# Side-chain substitutions in a nanobody designed against an S4 domain protein

The target is an RNA-binding S4 domain-containing protein from Acetobacteraceae, and the sequence used may represent a single domain of it.

Target sequence: MAEGGEDRDWQRLDKWLWCARVAKTRAACSRMVEAGSVRINRQPTDKPHARLRPGDVLTLALGSPERGSVRIWRVLALGGRRGPASEARGLFEDLSAPPPSQQG

Starting nanobody (VHH) sequence: EVQLVESGGGLVQPGGSLTLSCAASGSLDGVLLLAWYRQAPGKKRELVAGIFGDGFTVYMDSVKGRFTISRDNAKNSVYLQMNSLRAEDTAVYYCAAFIFYGGDPTSYWGQGTLVTVSS

Here is the predicted structure of the unmutated complex.
Amino acid sequence: MAEGGEDRDWQRLDKWLWCARVAKTRAACSRMVEAGSVRINRQPTDKPHARLRPGDVLTLALGSPERGSVRIWRVLALGGRRGPASEARGLFEDLSAPPPSQQG
Amino acid sequence: EVQLVESGGGLVQPGGSLTLSCAASGSLDGVLLLAWYRQAPGKKRELVAGIFGDGFTVYMDSVKGRFTISRDNAKNSVYLQMNSLRAEDTAVYYCAAFIFYGGDPTSYWGQGTLVTVSS
Repeated sequence: MAEGGEDRDWQRLDKWLWCARVAKTRAACSRMVEAGSVRINRQPTDKPHARLRPGDVLTLALGSPERGSVRIWRVLALGGRRGPASEARGLFEDLSAPPPSQQG
Repeated sequence: EVQLVESGGGLVQPGGSLTLSCAASGSLDGVLLLAWYRQAPGKKRELVAGIFGDGFTVYMDSVKGRFTISRDNAKNSVYLQMNSLRAEDTAVYYCAAFIFYGGDPTSYWGQGTLVTVSS
């Protein structure tokens, strides 16, 4: 669980996204949710305070100008703080990355 | 279990057009996203366009206005219409399906079809 935190088995969506370094600020994470760019377990949400739990599947439809903008992540843990990128990568498992294996 | 087969790749001049097709076998019930990705040599695979199960579409910025993703449910197929092609669009294009089975999404990928944009 979160180190030193008082977190329950859920966390606000906007805070989790910020801890996971999806955007630079919590306000940017909230605007992203309000714009309809996030789905929890396939259900779109526009509520930055939506409850997120380990095991949930997030779909992030990001409008990045440089790269593809959809991520499908399984939530592995709640965020206690916005730490370095290596800590943020421990909060989720990327389910949309293709395996690097070749076709046989 | 789903199998995806791409077709329609080839050599085209800059400014030209191509239509990629992706035929799916098997059920797409529970589909979260049907997508086209591409990978150029030495680059990371990137999302080009996607269509969600509810019909909402997304595009990478560099292809907006030039590419159109569409789906034909009767033919169980996904298409990518590519217009105004540029050299930087040269890549292997992959069809992908992300299907939600009771809490765990599973991905299926096609073999890829090569698009070369060259004079």

The target site includes hydrophobic strand residues (Val57, Val70, Ile72) and polar or charged ones (Arg39, Asp56, Thr59, Arg74). Target loops contribute Asn41, Arg42, Pro65, Leu95 and Ser96. Numbering is sequential along each chain and follows no antibody scheme.

All structures and effects described here are model predictions, untested by experiment. Each round alters the working design, the best nanobody so far, and is compared with it.

## 1. Phenylalanine 52 to serine

Changing phenylalanine 52 to serine in CDR2 is predicted to weaken binding greatly. The phenylalanine ring lies against target Arg39, Thr59 and Val70, whereas the serine variant cannot be placed reliably on the target. A small polar side chain probably leaves this patch uncovered.

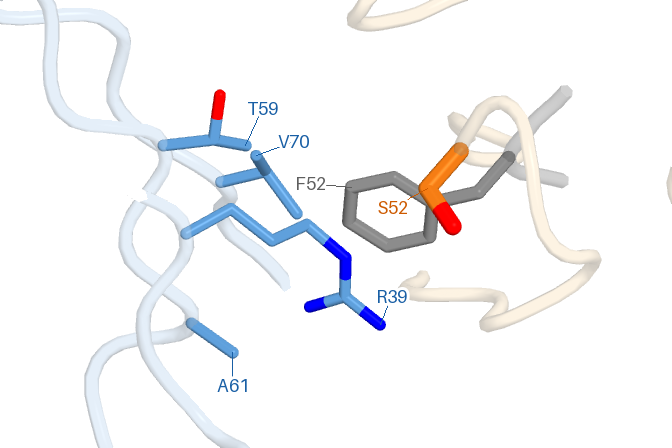
Phenylalanine 52 to serine, with the old side chain in gray, the new one in orange and target Arg39, Thr59, Ala61 and Val70 in blue. Each close-up shows one of several predicted models, with close polar atoms joined by dashes; the description keeps to bonds found in a majority of the models.

## 2. Aspartate 104 to asparagine

The CDR3 substitution aspartate 104 to asparagine is predicted to be roughly neutral. Aspartate forms a salt bridge with target Arg74, which the uncharged amide only grazes. The charge pair apparently adds little, as is common when water competes for both partners. Asp104 stays.

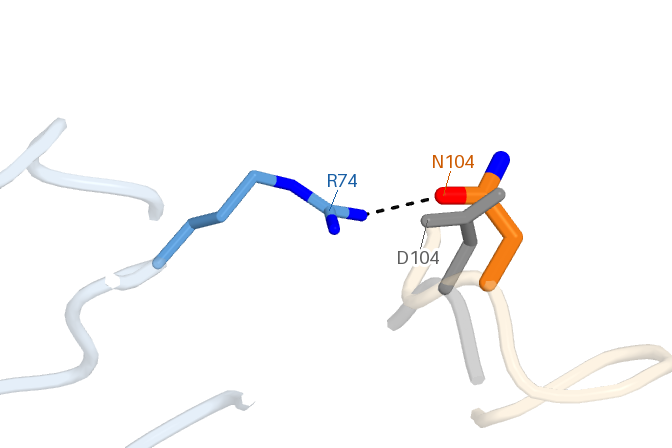
Aspartate 104 to asparagine, beside target Arg74.

## 3. Phenylalanine 52 to tyrosine

Changing phenylalanine 52 to tyrosine gives a poorer predicted binder. Although the ring is preserved, no dependable binding mode emerges. The added hydroxyl may be hard to accommodate against target Arg39, Thr59 and Val70, and the working design keeps Phe52.

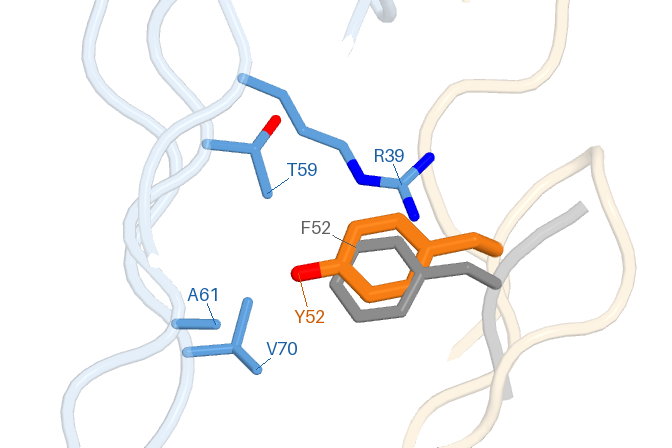
Phenylalanine 52 to tyrosine, with target Arg39, Thr59, Ala61 and Val70.

## 4. Positions 30, 98 and 103

This round combines glycine 30 to tryptophan in CDR1 with phenylalanine 98 to tyrosine and glycine 103 to arginine in CDR3, and computed binding goes up. Trp30 rests on target Arg42, which glycine hardly reaches. Tyr98 keeps the ring's contact with target Ile72 but not with Ser96. Arg103 forms a salt bridge with target Asp56, where glycine has no lasting partner.

The new charge pair is a plausible source of the gain, but this round cannot apportion credit. All three substitutions enter the working design.

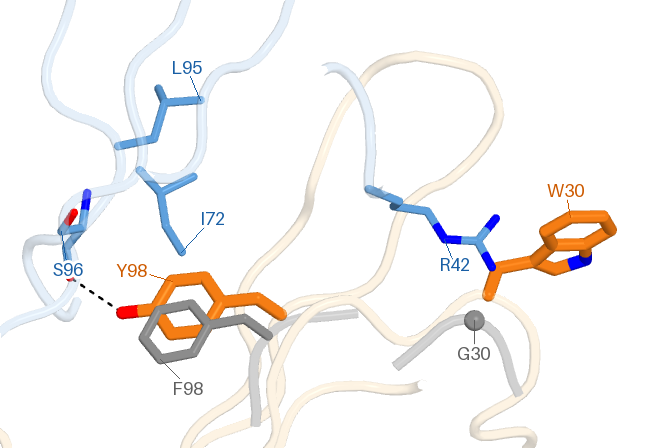
Phenylalanine 98 to tyrosine and glycine 30 to tryptophan, with target Arg42, Ile72, Leu95 and Ser96.

## 5. Leucine 32 to histidine

With leucine 32 to histidine in CDR1, the modelled interaction gets weaker. Leucine contacts target Arg42 and Ile72. Histidine keeps the first and hydrogen-bonds to target Thr59, but leaves Ile72. Binder Trp30, Phe100 and Trp109 also lose contact with target Arg42, Asn41 and Pro99, respectively. The hydrogen bond seems not to repay the lost packing, and Leu32 stays.

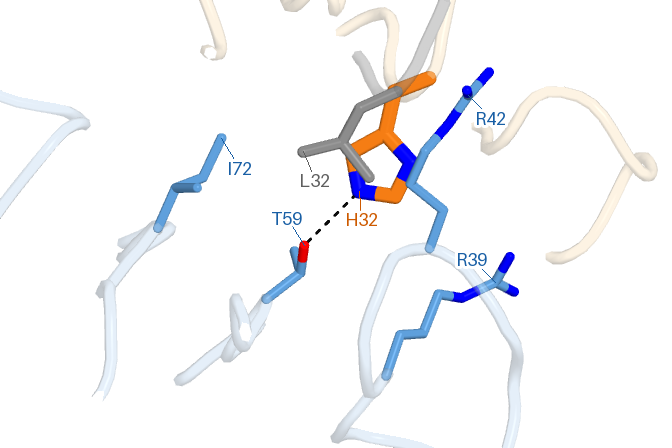
Leucine 32 to histidine, with target Arg39, Arg42, Thr59 and Ile72.

## 6. Positions 32, 54 and 59

Leucine 32 to aspartate, together with aspartate 54 to asparagine and tyrosine 59 to phenylalanine in CDR2, is predicted to be strongly deleterious. In the working design, Leu32 meets target Arg42 and Ile72, Asp54 forms a salt bridge with target Arg39, and Tyr59 skims target Pro65 and Gly68.

The variant has no well-defined position on the target and is dropped. Placing a charge near Ile72 and removing the charged partner of Arg39 could both contribute, but neither effect is isolated.

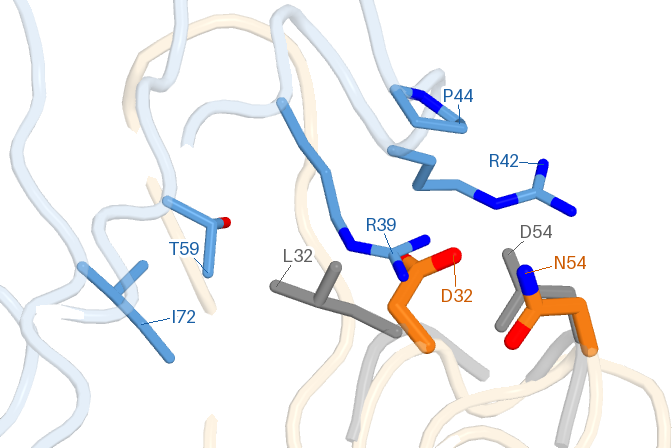
Leucine 32 to aspartate and aspartate 54 to asparagine, overlaid on the earlier design's pose, with target Arg39, Arg42, Pro44, Thr59 and Ile72.

## 7. Tryptophan 30 to glycine

Returning tryptophan 30 to glycine is predicted to strengthen binding. Contact with target Arg42 becomes marginal, while in the binder framework Leu47 gains target Ser69 and Trp109 loses target Pro99. These contacts do not readily explain the gain, though the bulky indole may strain the loop.

The benefit in round 4 therefore appears to come from one or both CDR3 substitutions. The working design now carries Gly30, Tyr98 and Arg103.

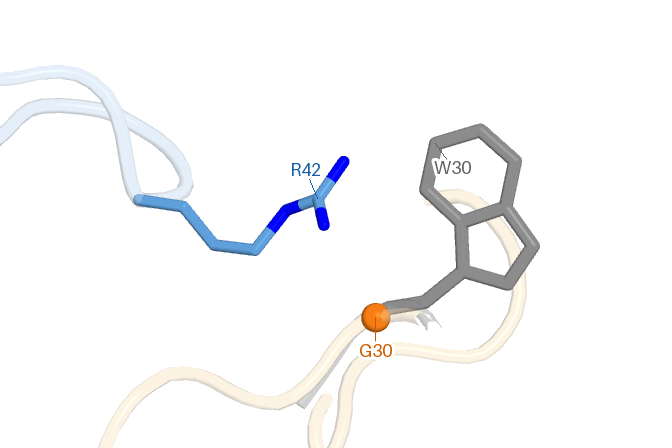
Tryptophan 30 to glycine, beside target Arg42.

## 8. Arginine 103 to glycine

On changing arginine 103 to glycine, computed binding goes down sharply. The salt bridge with target Asp56 disappears and other contacts shift. Binder Leu33 moves from target Val70 to Ile72, while binder Leu47 and Pro105 lose target Ser69 and Leu95, respectively.

Binder Arg45 gains target Pro98, and binder Tyr98 hydrogen-bonds to the target's Leu95 backbone, but these evidently do not compensate. This single substitution isolates Arg103 as a major contributor, and the arginine stays.

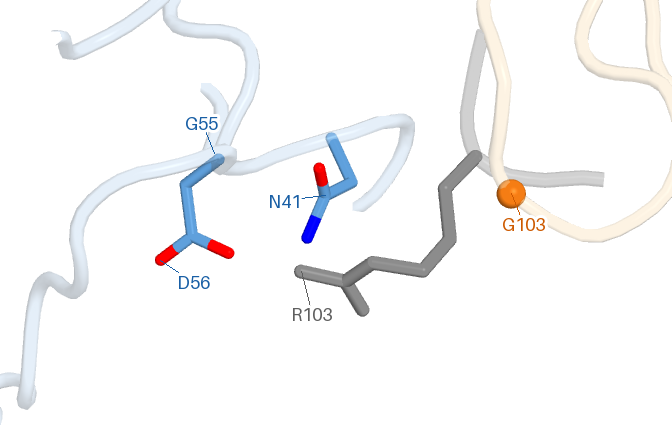
Arginine 103 to glycine, with target Asn41, Gly55 and Asp56.

## 9. Arginine 103 to glutamate

The charge reversal arginine 103 to glutamate yields a poorer predicted binder and is not kept. Glutamate cannot form the salt bridge with target Asp56 and only brushes target Val57 and Arg74, while binder Trp109 regains target Pro99. The penalty is smaller than with glycine, so charge alone does not explain the order. Glycine's flexibility may carry an additional cost.

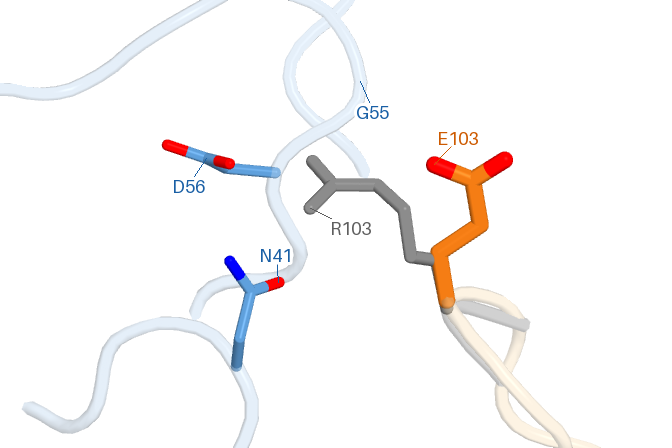
Arginine 103 to glutamate, with target Asn41, Gly55 and Asp56.

## 10. Aspartate 104 to tryptophan

Aspartate 104 to tryptophan makes the modelled interaction much weaker. The indole lies against target Arg74 in place of the salt bridge, and binder Leu33 and Leu47 lose target Val70 and Ser69, respectively. Since asparagine is tolerated here, bulk is a likelier cause than the missing charge. Asp104 is retained.

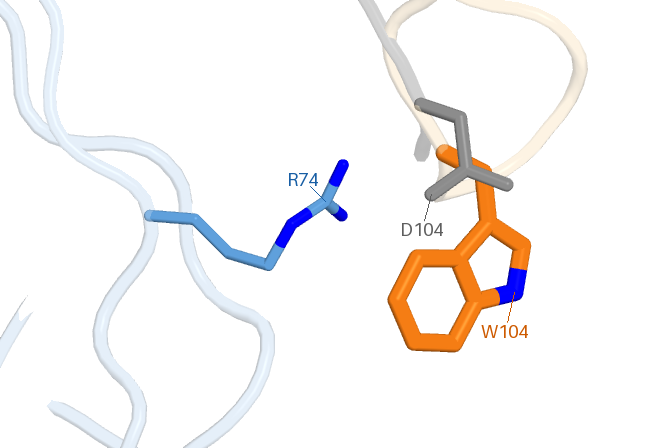
Aspartate 104 to tryptophan, beside target Arg74.

## 11. Positions 30, 98 and 100

Combining glycine 30 to glutamate, tyrosine 98 to threonine and phenylalanine 100 to valine produces a far poorer predicted binder. Two CDR3 rings are removed: Tyr98, which covers target Ile72, and Phe100, which spans target Asn41, Arg42 and Val57. The variant's placement is uncertain, and it is set aside. Shorter side chains probably cannot fill the same space, although Glu30 may share responsibility.

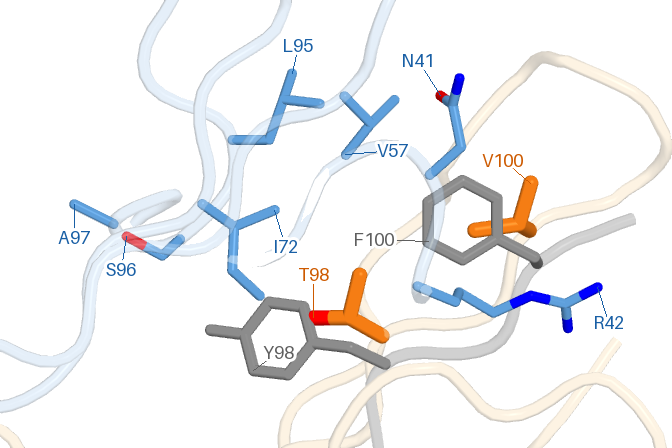
Phenylalanine 100 to valine and tyrosine 98 to threonine, with target Asn41, Arg42, Val57, Ile72, Leu95, Ser96 and Ala97.

## 12. Glycine 30 to asparagine

Glycine 30 to asparagine leaves computed binding essentially unchanged. Both residues make only glancing contact with target Arg42, suggesting that this position accepts a modest polar side chain without benefiting from it. The working design keeps Gly30.

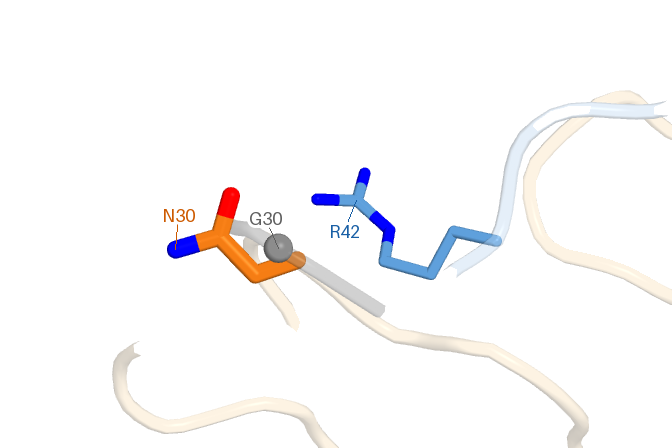
Glycine 30 to asparagine, beside target Arg42.

## 13. Positions 52, 98 and 103

Together, phenylalanine 52 to tyrosine, tyrosine 98 to phenylalanine and arginine 103 to serine are predicted to weaken binding severely. No reliable complex is obtained, and none is carried forward. Tyr52 is already unfavorable alone, and serine cannot reproduce the salt bridge with target Asp56, so both are plausible causes. The effect of Phe98, at the position facing target Ile72, cannot be separated from theirs.

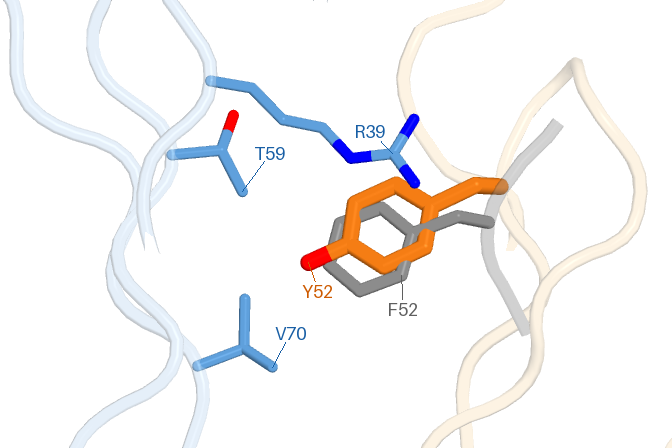
Phenylalanine 52 to tyrosine, with target Arg39, Thr59 and Val70.

## 14. Proline 105 to glutamine

With proline 105 to glutamine in CDR3, computed binding falls steeply. Proline sits against target Val57 and Leu95, while the glutamine variant finds no convincing orientation. A polar amide is probably a poor match for these aliphatic side chains, which offer it no hydrogen bonds. The substitution is rejected.

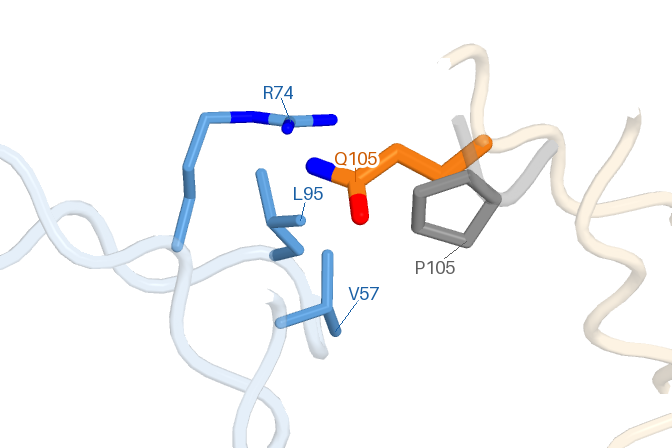
Proline 105 to glutamine, overlaid on the earlier design's pose, with target Val57, Arg74 and Leu95.

## 15. Phenylalanine 52 to valine

Phenylalanine 52 to valine is predicted to be deleterious. Valine still touches target Val70 but no longer reaches Arg39 or Thr59, and binder Leu33 picks up target Ile72. Taken with serine and tyrosine, this suggests that the position needs both reach and a nonpolar tip. Phe52 remains.

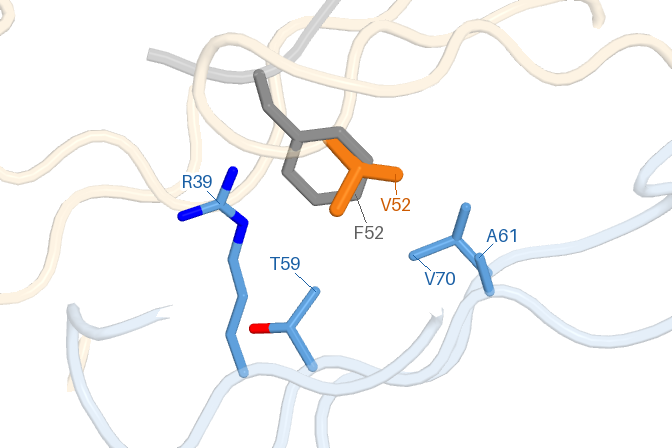
Phenylalanine 52 to valine, with target Arg39, Thr59, Ala61 and Val70.

## 16. Positions 33, 54 and 100

This round changes leucine 33 to tyrosine in CDR1, aspartate 54 to tyrosine and phenylalanine 100 to glutamate, and the modelled interaction gets far weaker. The substitutions enlarge the residue facing target Val70, remove the salt bridge with target Arg39 and put a charge where a ring meets target Asn41, Arg42 and Val57. Any of these could matter, and the complex is too uncertain to distinguish them. The working design is unchanged.

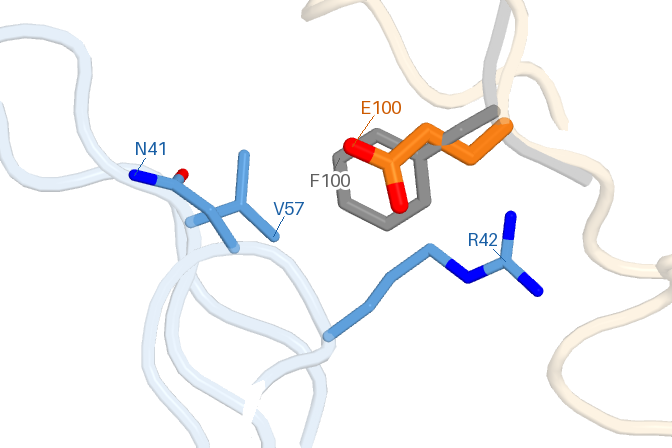
Phenylalanine 100 to glutamate, with target Asn41, Arg42 and Val57.

## 17. Serine 107 to tryptophan

Changing serine 107 to tryptophan in CDR3 gives a much poorer predicted binder. Serine has no persistent target contact and the variant cannot be positioned reliably, so contacts offer no explanation. The large indole may crowd the interface or reshape the loop. Ser107 stays.

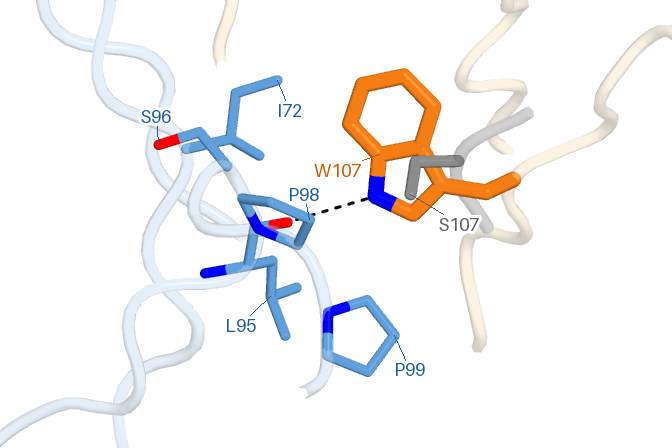
Serine 107 to tryptophan, with target Ile72, Leu95, Ser96, Pro98 and Pro99.

## 18. Proline 105 to leucine

Proline 105 to leucine is predicted to be beneficial. Leucine contacts target Val57 and Leu95, as proline does, while binder Leu33 loses target Val70. The branched nonpolar side chain may fit this patch more fully. The contrast with glutamine suggests that hydrophobic character matters more than simply freeing the backbone from proline. Leu105 joins the working design.

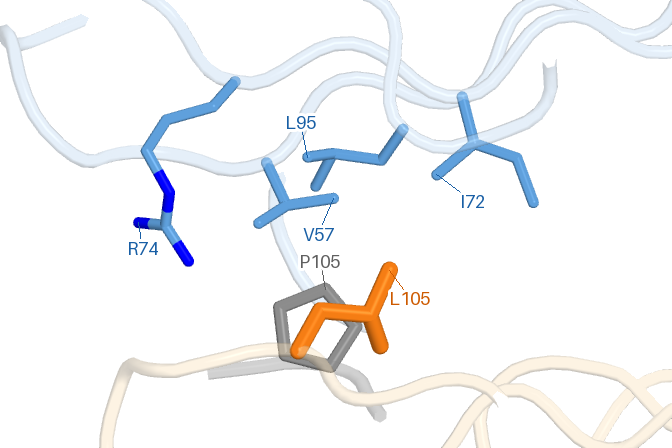
Proline 105 to leucine, with target Val57, Ile72, Arg74 and Leu95.

## Final design

The round 18 design is the best of the series and a far better predicted binder than the start. It differs by phenylalanine 98 to tyrosine, glycine 103 to arginine and proline 105 to leucine, and its interface is modelled with confidence.

Final sequence: EVQLVESGGGLVQPGGSLTLSCAASGSLDGVLLLAWYRQAPGKKRELVAGIFGDGFTVYMDSVKGRFTISRDNAKNSVYLQMNSLRAEDTAVYYCAAYIFYGRDLTSYWGQGTLVTVSS

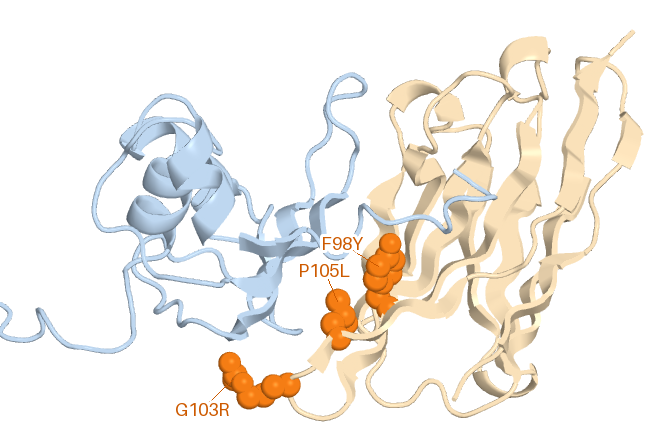
The final complex, with the target in pale blue, the binder in pale orange and side chains that differ from the start as orange spheres.

## What this target wants from a binder

The predictions favor nonpolar coverage of the target's strands. In the final design, binder Leu32 and Tyr98 cover target Ile72, Leu105 meets target Val57 and Leu95, and framework Leu47 and Val58 rest on target Val70. Binder Phe52 lies across target Arg39 and Thr59 and is preferred over serine, valine and tyrosine. Binder Phe100 spans target Asn41, Arg42 and Val57. Rings at 98 and 100 appear useful, although neither position is varied alone.

Among charged positions, the predictions most clearly favor arginine at 103, opposite target Asp56. Binder Asp54 pairs with target Arg39, but its contribution is not isolated, and the charge at binder position 104 appears dispensable.

The predictions disfavor polar replacements at binder positions 32, 52 and 105, loss of Arg103, and tryptophan at 30, 104 or 107, where smaller side chains fare better.